# Swapping side chains on a minibinder for a LytTR-type protein

Our target was an HTH LytTR-type domain-containing protein from Pseudoalteromonas.

Target sequence: MVASFHALTFVSNTKFATFLTKRVQEHRHFESQSFIQANRLDQIDTDQYNVLFYELTNLADPMQIVHLTELAKKLKLVIIAQSGHFASFAFEVGAVDFLIVDSTAPRIDKCFDKLIHLCPIASAAERQYQQSTQTEKPSSHIVVKDVGKVRLIDIKDIIWINGAGNYVELHFTQGSTPVLHRETMKNIERQLEPEGFIRIHRSTLVRKQAICELMPTDSGDYKVRLKNDMCLNLSRRYKGCLESIISPLQ

Starting minibinder: MSELILFTEEELSKFSPDATKLIYRAQLLMGKMMIRAESTMTPEEIRENRPDIAAKMMEKVKEILKDVSDEDRKKILEKFEKMLEKFLKKFEQ

In silico complex, binder last:
């Protein structure tokens, strides 16, 4: 299996932008390439894009630096600059590589090789296959630790999940009280993906099989009705999951 | 002025790598404080507390820059003060 990159690019140096864009376009590991304006860094969907090529021309707005630093924790950031003077900034931000605008094709190829080396080899489907080929099945429970007790929550009982910061609320098919679990949305998403859960909102994960209706709204969001009559919002930023919901072969 | 610019690349070239690291840390801290102010305070609250917010943010920046030479620190602090003033002007309507 090979790495699959979905790249966002902000490069204002026109000559280098053209050069980089062509090399990304020609490289087999890049599945898509999109462009972003510098003031939109706080709006990047790190579930959809996994590589960001970003040119630092000047030290910009302090809030922009915060957004770059947080993005570098969630995707592969490549900083591009006019000269090496930004190299210490690239290191401190957490960039995986640093390119000068006059970088040659071999240097860019080495950057792409570095990106490949850092990417997991297995796809989500292969990870599920690897788990299922073990002689033991994956755990069917979530272990919830609370003050003074430990609960084993059967994943089959969960219908949807609401997240906030470092905890999630587990909601059950039978209308029992939701359970608070110290976990992030991203980690619980990974754990429950093999069980047929999909992310429909930055704060919402739902069992795909529990969805009864999808109703488009004027805003571009979808209203989602579950088998237990709960209504949830599928935000337009998560519309990529619609194909998996609608496909009869799922 | 289409973009808020703290330092151009040319200006940065005149500082050591160690000073540049401290500039980054100061910029990151100020950015975090700006985001926190916007997320926890209304524009009116920011306007009413402008002197206290400015003093607190600049105090934190000065602490990070304490090991920079006196000459360079003055130049850097002037840039951060201008940037902070521009941020706070957004709330004067």
């Amino acid at each position: 299996m090979v790495a699959s990159f979905h790249a966002l690019t902000f490069v204002s140096n026109t000559k280098f932008a053209t050069f980089l864009t062509k090399r990304v376009q020609e490289h087999r590991h890049f599945e898509s390439q999109s462009f972003i304006q510098a003031n939109r860094l706080d709006q990047i969907d790190t579930d959809q894009y996994n590589v960001l090529f970003y040119e630092l021309t000047n030290l910009a707005d302090p809030m922009q630096i915060v957004h770059l630093t947080e993005l570098a924790k969630k995707l592969k950031l490549v900083i591009i600059a006019q000269s090496g003077h930004f190299a210490s900034f690239a290191f401190e931000v957490g960039a995986v590589d640093f390119l000068i605008v006059d970088s040659t094709a071999p240097r860019i190829d080495k950057c792409f090789d570095k990106l490949i080396h850092l990417c997991p080899i297995a796809s989500a489907a292969e990870r599920q296959y690897q788990q299922s080929t073990q002689t033991e099945k994956p755990s069917s429970h979530i272990v919830v630790k609370d003050v003074g007790k430990v609960r084993l929550i059967d994943i089959k009982d969960i219908i949807w999940i609401n997240g906030a910061g470092n905890y999630v609320e587990l909601h059950f098919t039978q209308g029992s009280t939701p359970v608070l679990h110290r976990e992030t949305m991203k980690n619980i998403e990974r754990q429950l993906e093999p069980e047929g859960f999909i992310r429909i909102h930055r704060s919402t994960l739902v069992r795909k099989q529990a969805i009864c209706e999808l109703m488009p709204t004027d805003s571009g969001d979808y209203k989602v009705r579950l088998k237990n009559d709960m209504c949830l919002n599928l935000s337009r930023r998560y519309k990529g999951c619609l194909e998996s919901i609608i496909s009869p072969l799922q | 002025m289409s973009e808020l610019i703290l330092f151009t690349e040319e200006e940065l070239s005149k500082f050591s790598p160690d000073a540049t690291k401290l500039i980054y840390r100061a910029q990151l801290l100020m950015g975090k404080m700006m985001i926190r102010a916007e997320s926890t305070m209304t524009p009116e609250e920011i306007r009413e507390n402008r002197p206290d917010i400015a003093a607190k943010m600049m105090e934190k920046v000065k602490e990070i820059l304490k090991d920079v030479s006196d000459e360079d620190r003055k130049k850097i602090l002037e840039k951060f003060e201008k940037m902070l003033e521009k941020f706070l002007k957004k709330f004067e309507q």

Every structure and binding outcome here was computed, and none was measured.

## E3I and L4R

Relative to the starting design, our first incumbent, E3I with L4R made a poorer predicted binder. In the binder's opening loop, E3 had grazed target A60, while L4 had rested against target D61 and shared a backbone hydrogen bond with it. The variant could not be placed reliably, leaving the cause unknown, and we kept the original.

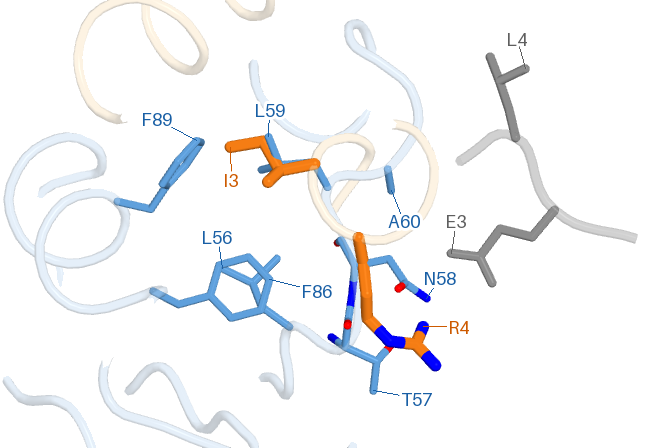
L4R and E3I near target L59 and A60, with old side chains gray, new ones orange and target residues blue. Throughout, dashed lines are the polar contacts of just the one model drawn; some don't hold up in repeat predictions, and the text doesn't count them.

## E3D, K21G and L28M

Next came E3D, K21G and L28M, and the computed verdict was a loss. Binder K21 had leaned on target S88 and E92, and binder L28 on I65 and V66. Glycine may have cost packing and loosened the second helix, but without a trustworthy pose we could not single out any swap.

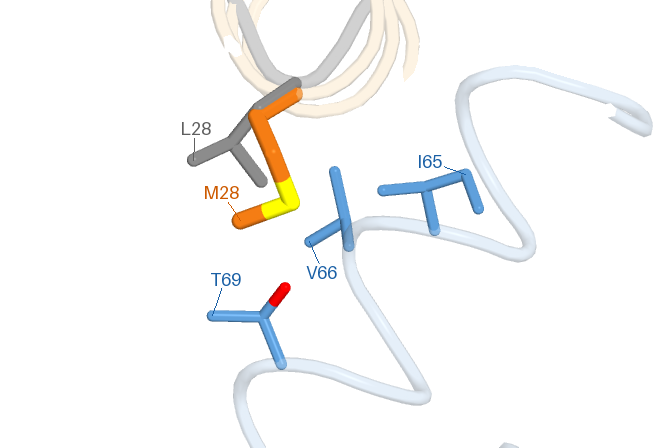
L28M beside target I65, V66 and T69.

## S13G and Y24M

On this prediction, S13G with Y24M left binding about the same. G13 kept only a faint touch on target H85. M24 retained tyrosine's contacts with target I65, F89, E92 and V93 but gave up its hydrogen bonds to T69 and the E92 backbone, suggesting those bonds were dispensable. The incumbent stayed.

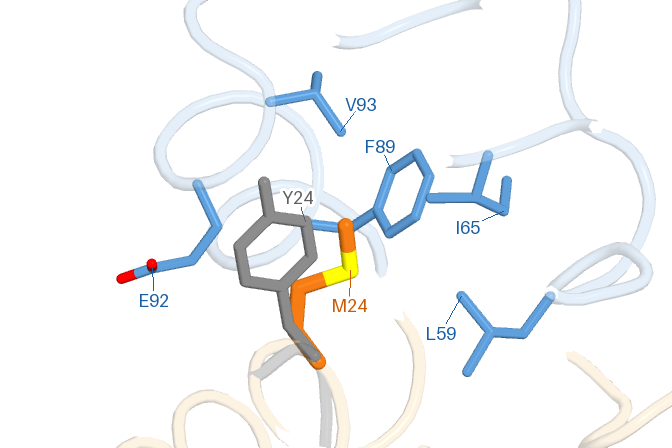
Y24M among target I65, F89, E92 and V93.

## E9Q

Judged against the incumbent, the E9Q variant's modelled hold was looser. E9, in the binder's first helix, had touched target Q82 and F86 and hydrogen-bonded to both the side chain and backbone of S83. Glutamine is similar in size but uncharged, so the carboxylate probably mattered, though no dependable pose emerged to confirm it.

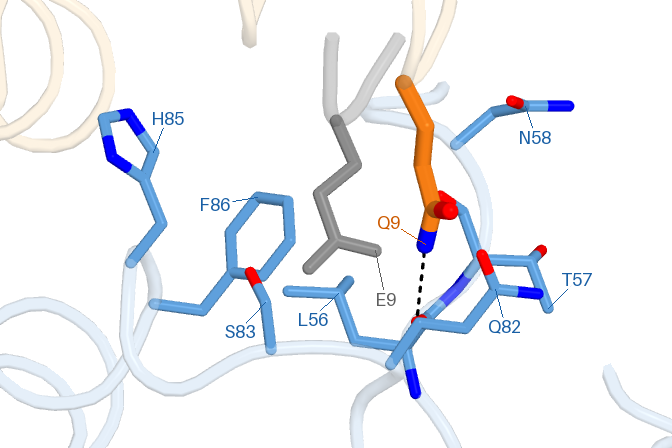
E9Q near target Q82, S83 and F86.

## Q27I and M83I

Together, Q27I and M83I made a far better predicted binder than the incumbent. In the second helix, position 27 lost its hydrogen bond to the target's A60 backbone but stayed against P62 and I65. In the fourth, position 83 still met target P62. Branched hydrocarbon side chains may have suited this nonpolar patch better, although neither swap was tested alone. We carried both forward.

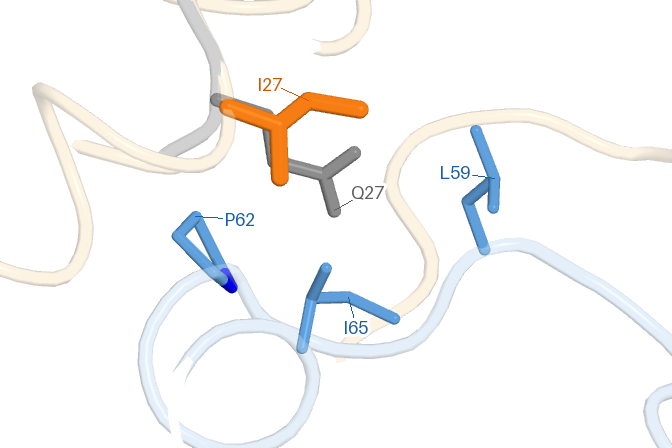
Q27I beside target L59, P62 and I65.

## E11D

For E11D, the predicted verdict was a gain. Neither residue at this first-helix position made lasting contact with the target. The pose shifted, however, and binder L6 moved its backbone hydrogen bond from target L59 to A60. The contacts did not explain the benefit, but D11 joined the incumbent.

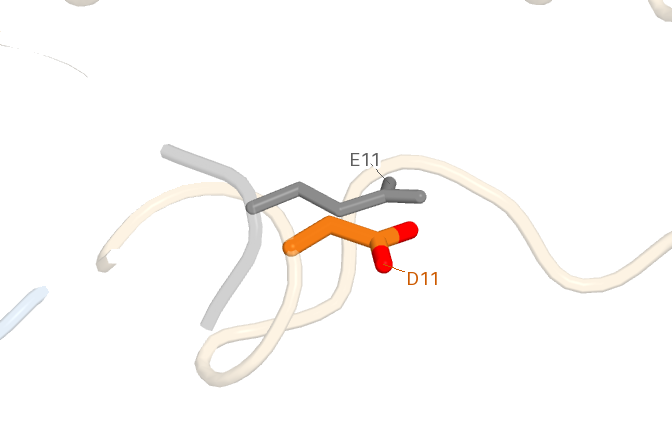
E11D, with no target residue near enough to draw.

## L6F, I35Y and I83M

L6F, I35Y and I83M were predicted to weaken binding. F6 made backbone hydrogen bonds with both target L59 and A60. Y35 added a hydrogen bond to target H67 and reached A164, while M83 stayed on target A60 and P62. Those richer contacts did not account for the loss, and we kept none of the swaps.

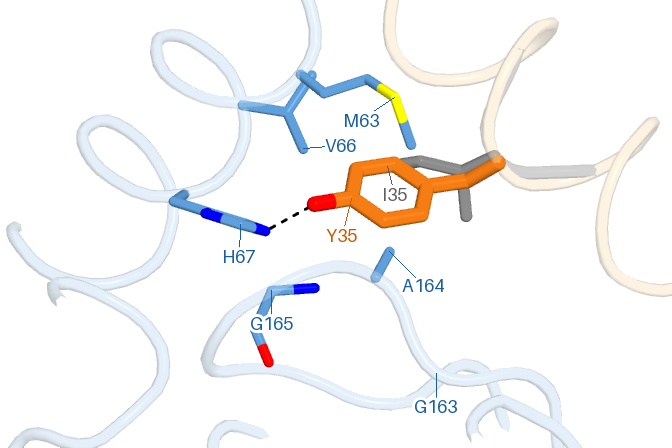
I35Y near target M63, V66, H67 and A164.

## L6E, Y24F and I64V

With L6E, Y24F and I64V, the variant's predicted hold was firmer than the incumbent's. Binder Y24 had by then rested only on target F89, whereas F24 also reached L59, F86 and S88. Shedding the hydroxyl perhaps let the ring settle into this largely hydrophobic surface.

Meanwhile, E6 preserved the backbone bond to target A60, position 64 remained off the interface, and binder R25 gained a salt bridge to target E92. We could not divide the credit, and all three swaps went forward.

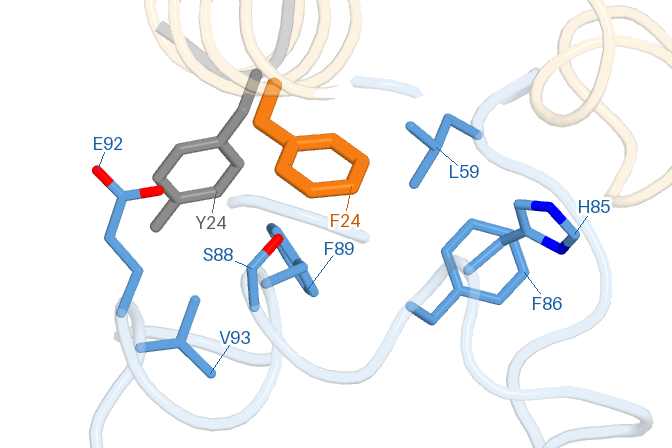
Y24F among target L59, F86, S88 and F89.

## P17L and K75E

Relative to the incumbent, P17L with K75E made an equivalent predicted binder. L17 just brushed target S88, and position 75 had no stable contact before or after. The bridge from binder R25 to target E92 disappeared, so it seemed inessential. Neither swap was kept.

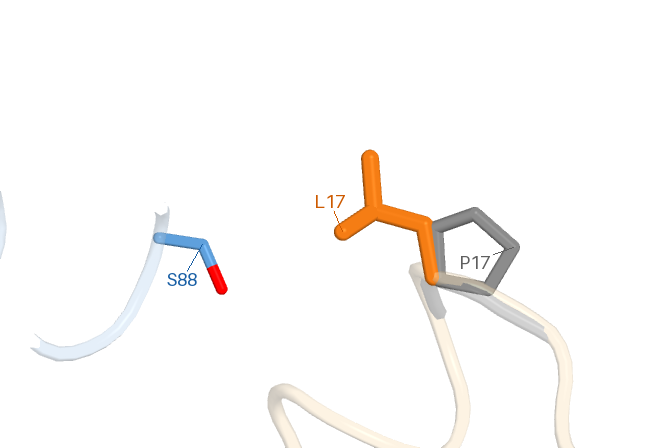
P17L near target S88.

## I5V, P17L and S39K

Then came I5V, P17L and S39K, with a neutral computed verdict. Binder I5 had sat against target N58, while the smaller valine only skimmed N58 and A60. L17 and K39 found no steady partner. A new backbone bond from binder E6 to target L59, and contact between binder I35 and target H67, may have compensated. The incumbent stood.

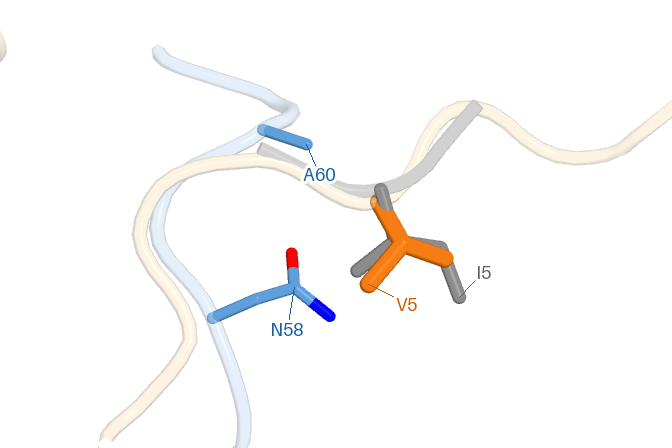
I5V beside target N58 and A60.

## L12F

On this prediction, L12F made binding weaker. Leucine had rested on target F86, and the larger ring reached L59 too, but the pose moved and binder R25 lost its salt bridge. The extra bulk may have nudged the first helix out of a better fit, so leucine stayed.

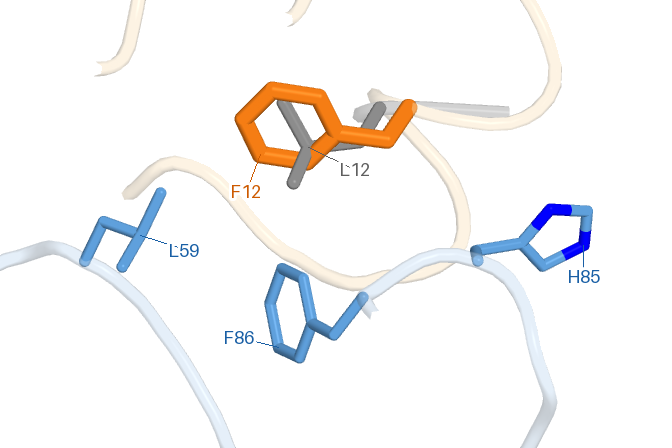
L12F near target L59, H85 and F86.

## E9D, L28W and I83L

Against the incumbent, the variant with E9D, L28W and I83L had a looser modelled grip. The shorter D9 still hydrogen-bonded to target S83 and added a bond to H85, but lost Q82. W28 traded target I65 for T69, and L83 left target P62. Binder F24 also slid from target L59, F86 and S88 toward I65, E92 and V93. Any of these changes could have contributed.

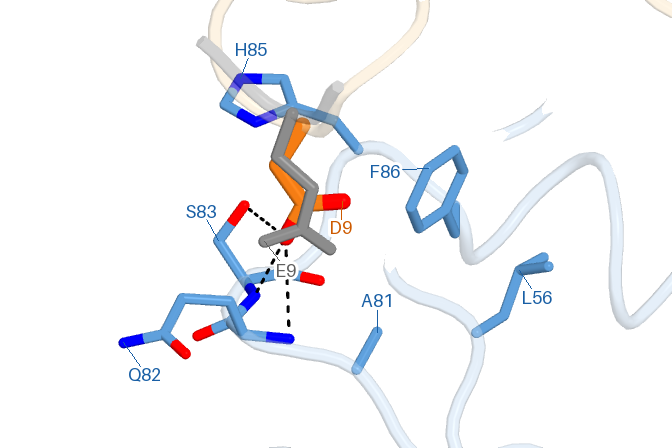
E9D near target Q82, S83, H85 and F86.

## E9L, L12W and E38I

E9L, L12W and E38I made a far poorer predicted binder than the incumbent. L9 still touched target Q82 and F86, but its hydrocarbon side chain could not replace glutamate's hydrogen bonds. W12 added target L59, I38 stayed on target M63, and the pose shifted, displacing binder F24. Lost polar anchoring and crowding were both plausible causes.

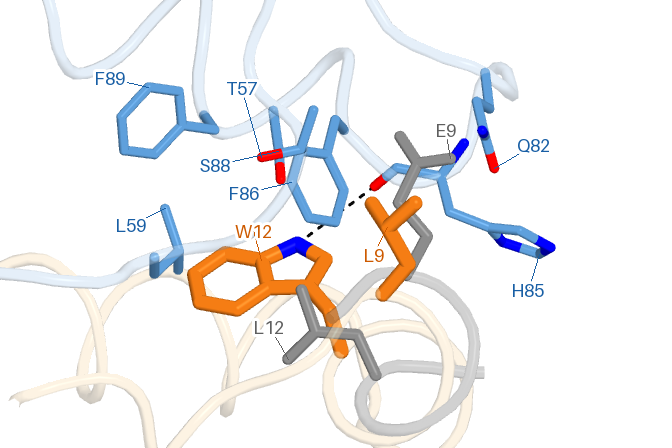
E9L and L12W near target L59, Q82 and F86.

## E9L, L12F and S13G

For E9L, L12F and S13G, the computed verdict was a large loss. Position 9 again lost its hydrogen bonds, F12 reached target L59, and G13 nearly let go of target H85. L12F alone had cost less, and S13G had been tolerated in an earlier pairing, so suspicion fell on E9L without proof.

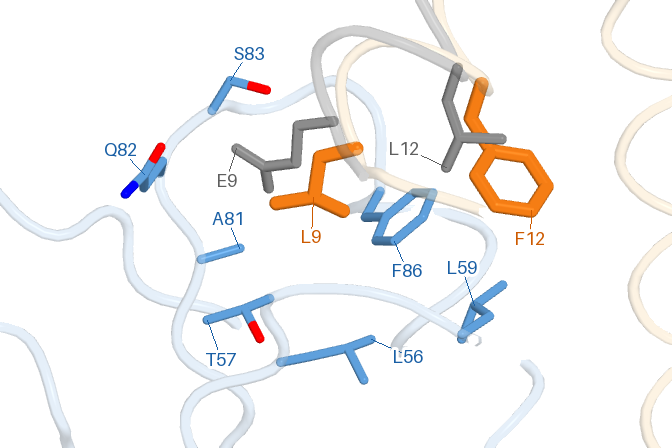
E9L and L12F beside target L59, Q82, S83 and F86.

## S13I and I23R

S13I with I23R was predicted to make binding much weaker. I13 still met target H85, while position 23 lost only a glancing touch on target L59. Elsewhere, binder F24, R25 and I83 lost target F86, E92 and A60, respectively. Arginine's charge might have disturbed packing around the second helix, but the local contacts hardly explained so large a drop.

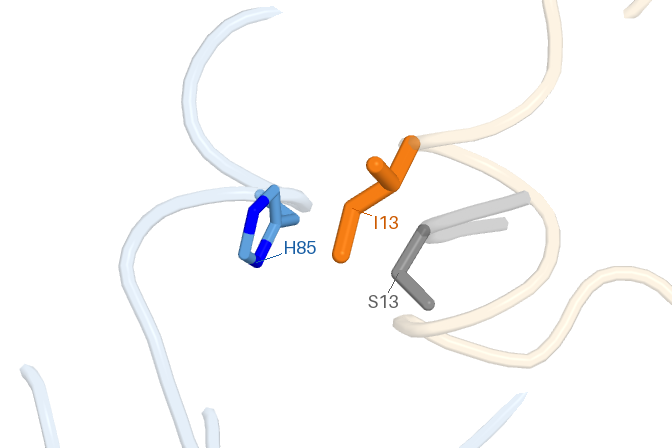
S13I beside target H85.

## E6L, I27F and K75F

With E6L, I27F and K75F, the predicted hold was looser than the incumbent's. L6 lay against target N58, L59 and A60 but lacked the backbone hydrogen bond. F27 spread onto target A60 and D61, and F75 stayed off the interface. The pose shifted and binder I83 lost target A60, possibly because the ring at 27 needed too much room.

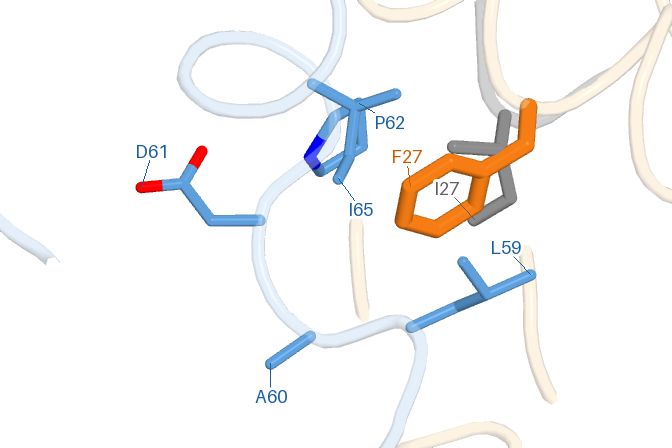
I27F among target L59, A60, D61, P62 and I65.

## What this target wanted

The best design carried L6E, E11D, Y24F, Q27I, I64V and M83I. It was predicted to bind far better than the start, with a confidently modelled interface.

Final sequence: MSELIEFTEEDLSKFSPDATKLIFRAILLMGKMMIRAESTMTPEEIRENRPDIAAKMMEKVKEVLKDVSDEDRKKILEKFEKILEKFLKKFEQ

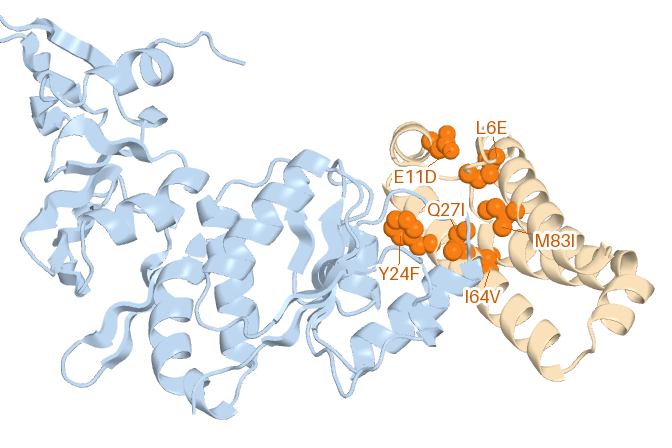
The whole final complex, with the target pale blue, the binder pale orange and side chains changed from the start as orange spheres.

So what did the predictions favor? First came hydrophobic coverage: phenylalanine at binder position 24 against target L59, F86 and F89, and isoleucines at binder 27 and 83 around target P62. Binder L28, M34 and I35 extended that cover over target M63, I65 and V66.

They also favored polar anchors: backbone hydrogen bonds from binder positions 6 and 7 to target A60 and L59, and glutamate at binder position 9 bonding to target Q82 and S83. Every variant that replaced this glutamate fared worse.

They disfavored aromatic bulk in place of binder L12. Aromatics at binder 6, 27, 28 and 35, and arginine at 23, also appeared only in losing variants, though always alongside other swaps. In these predictions, side chains that fitted seemed to serve better than those that simply touched more of the target.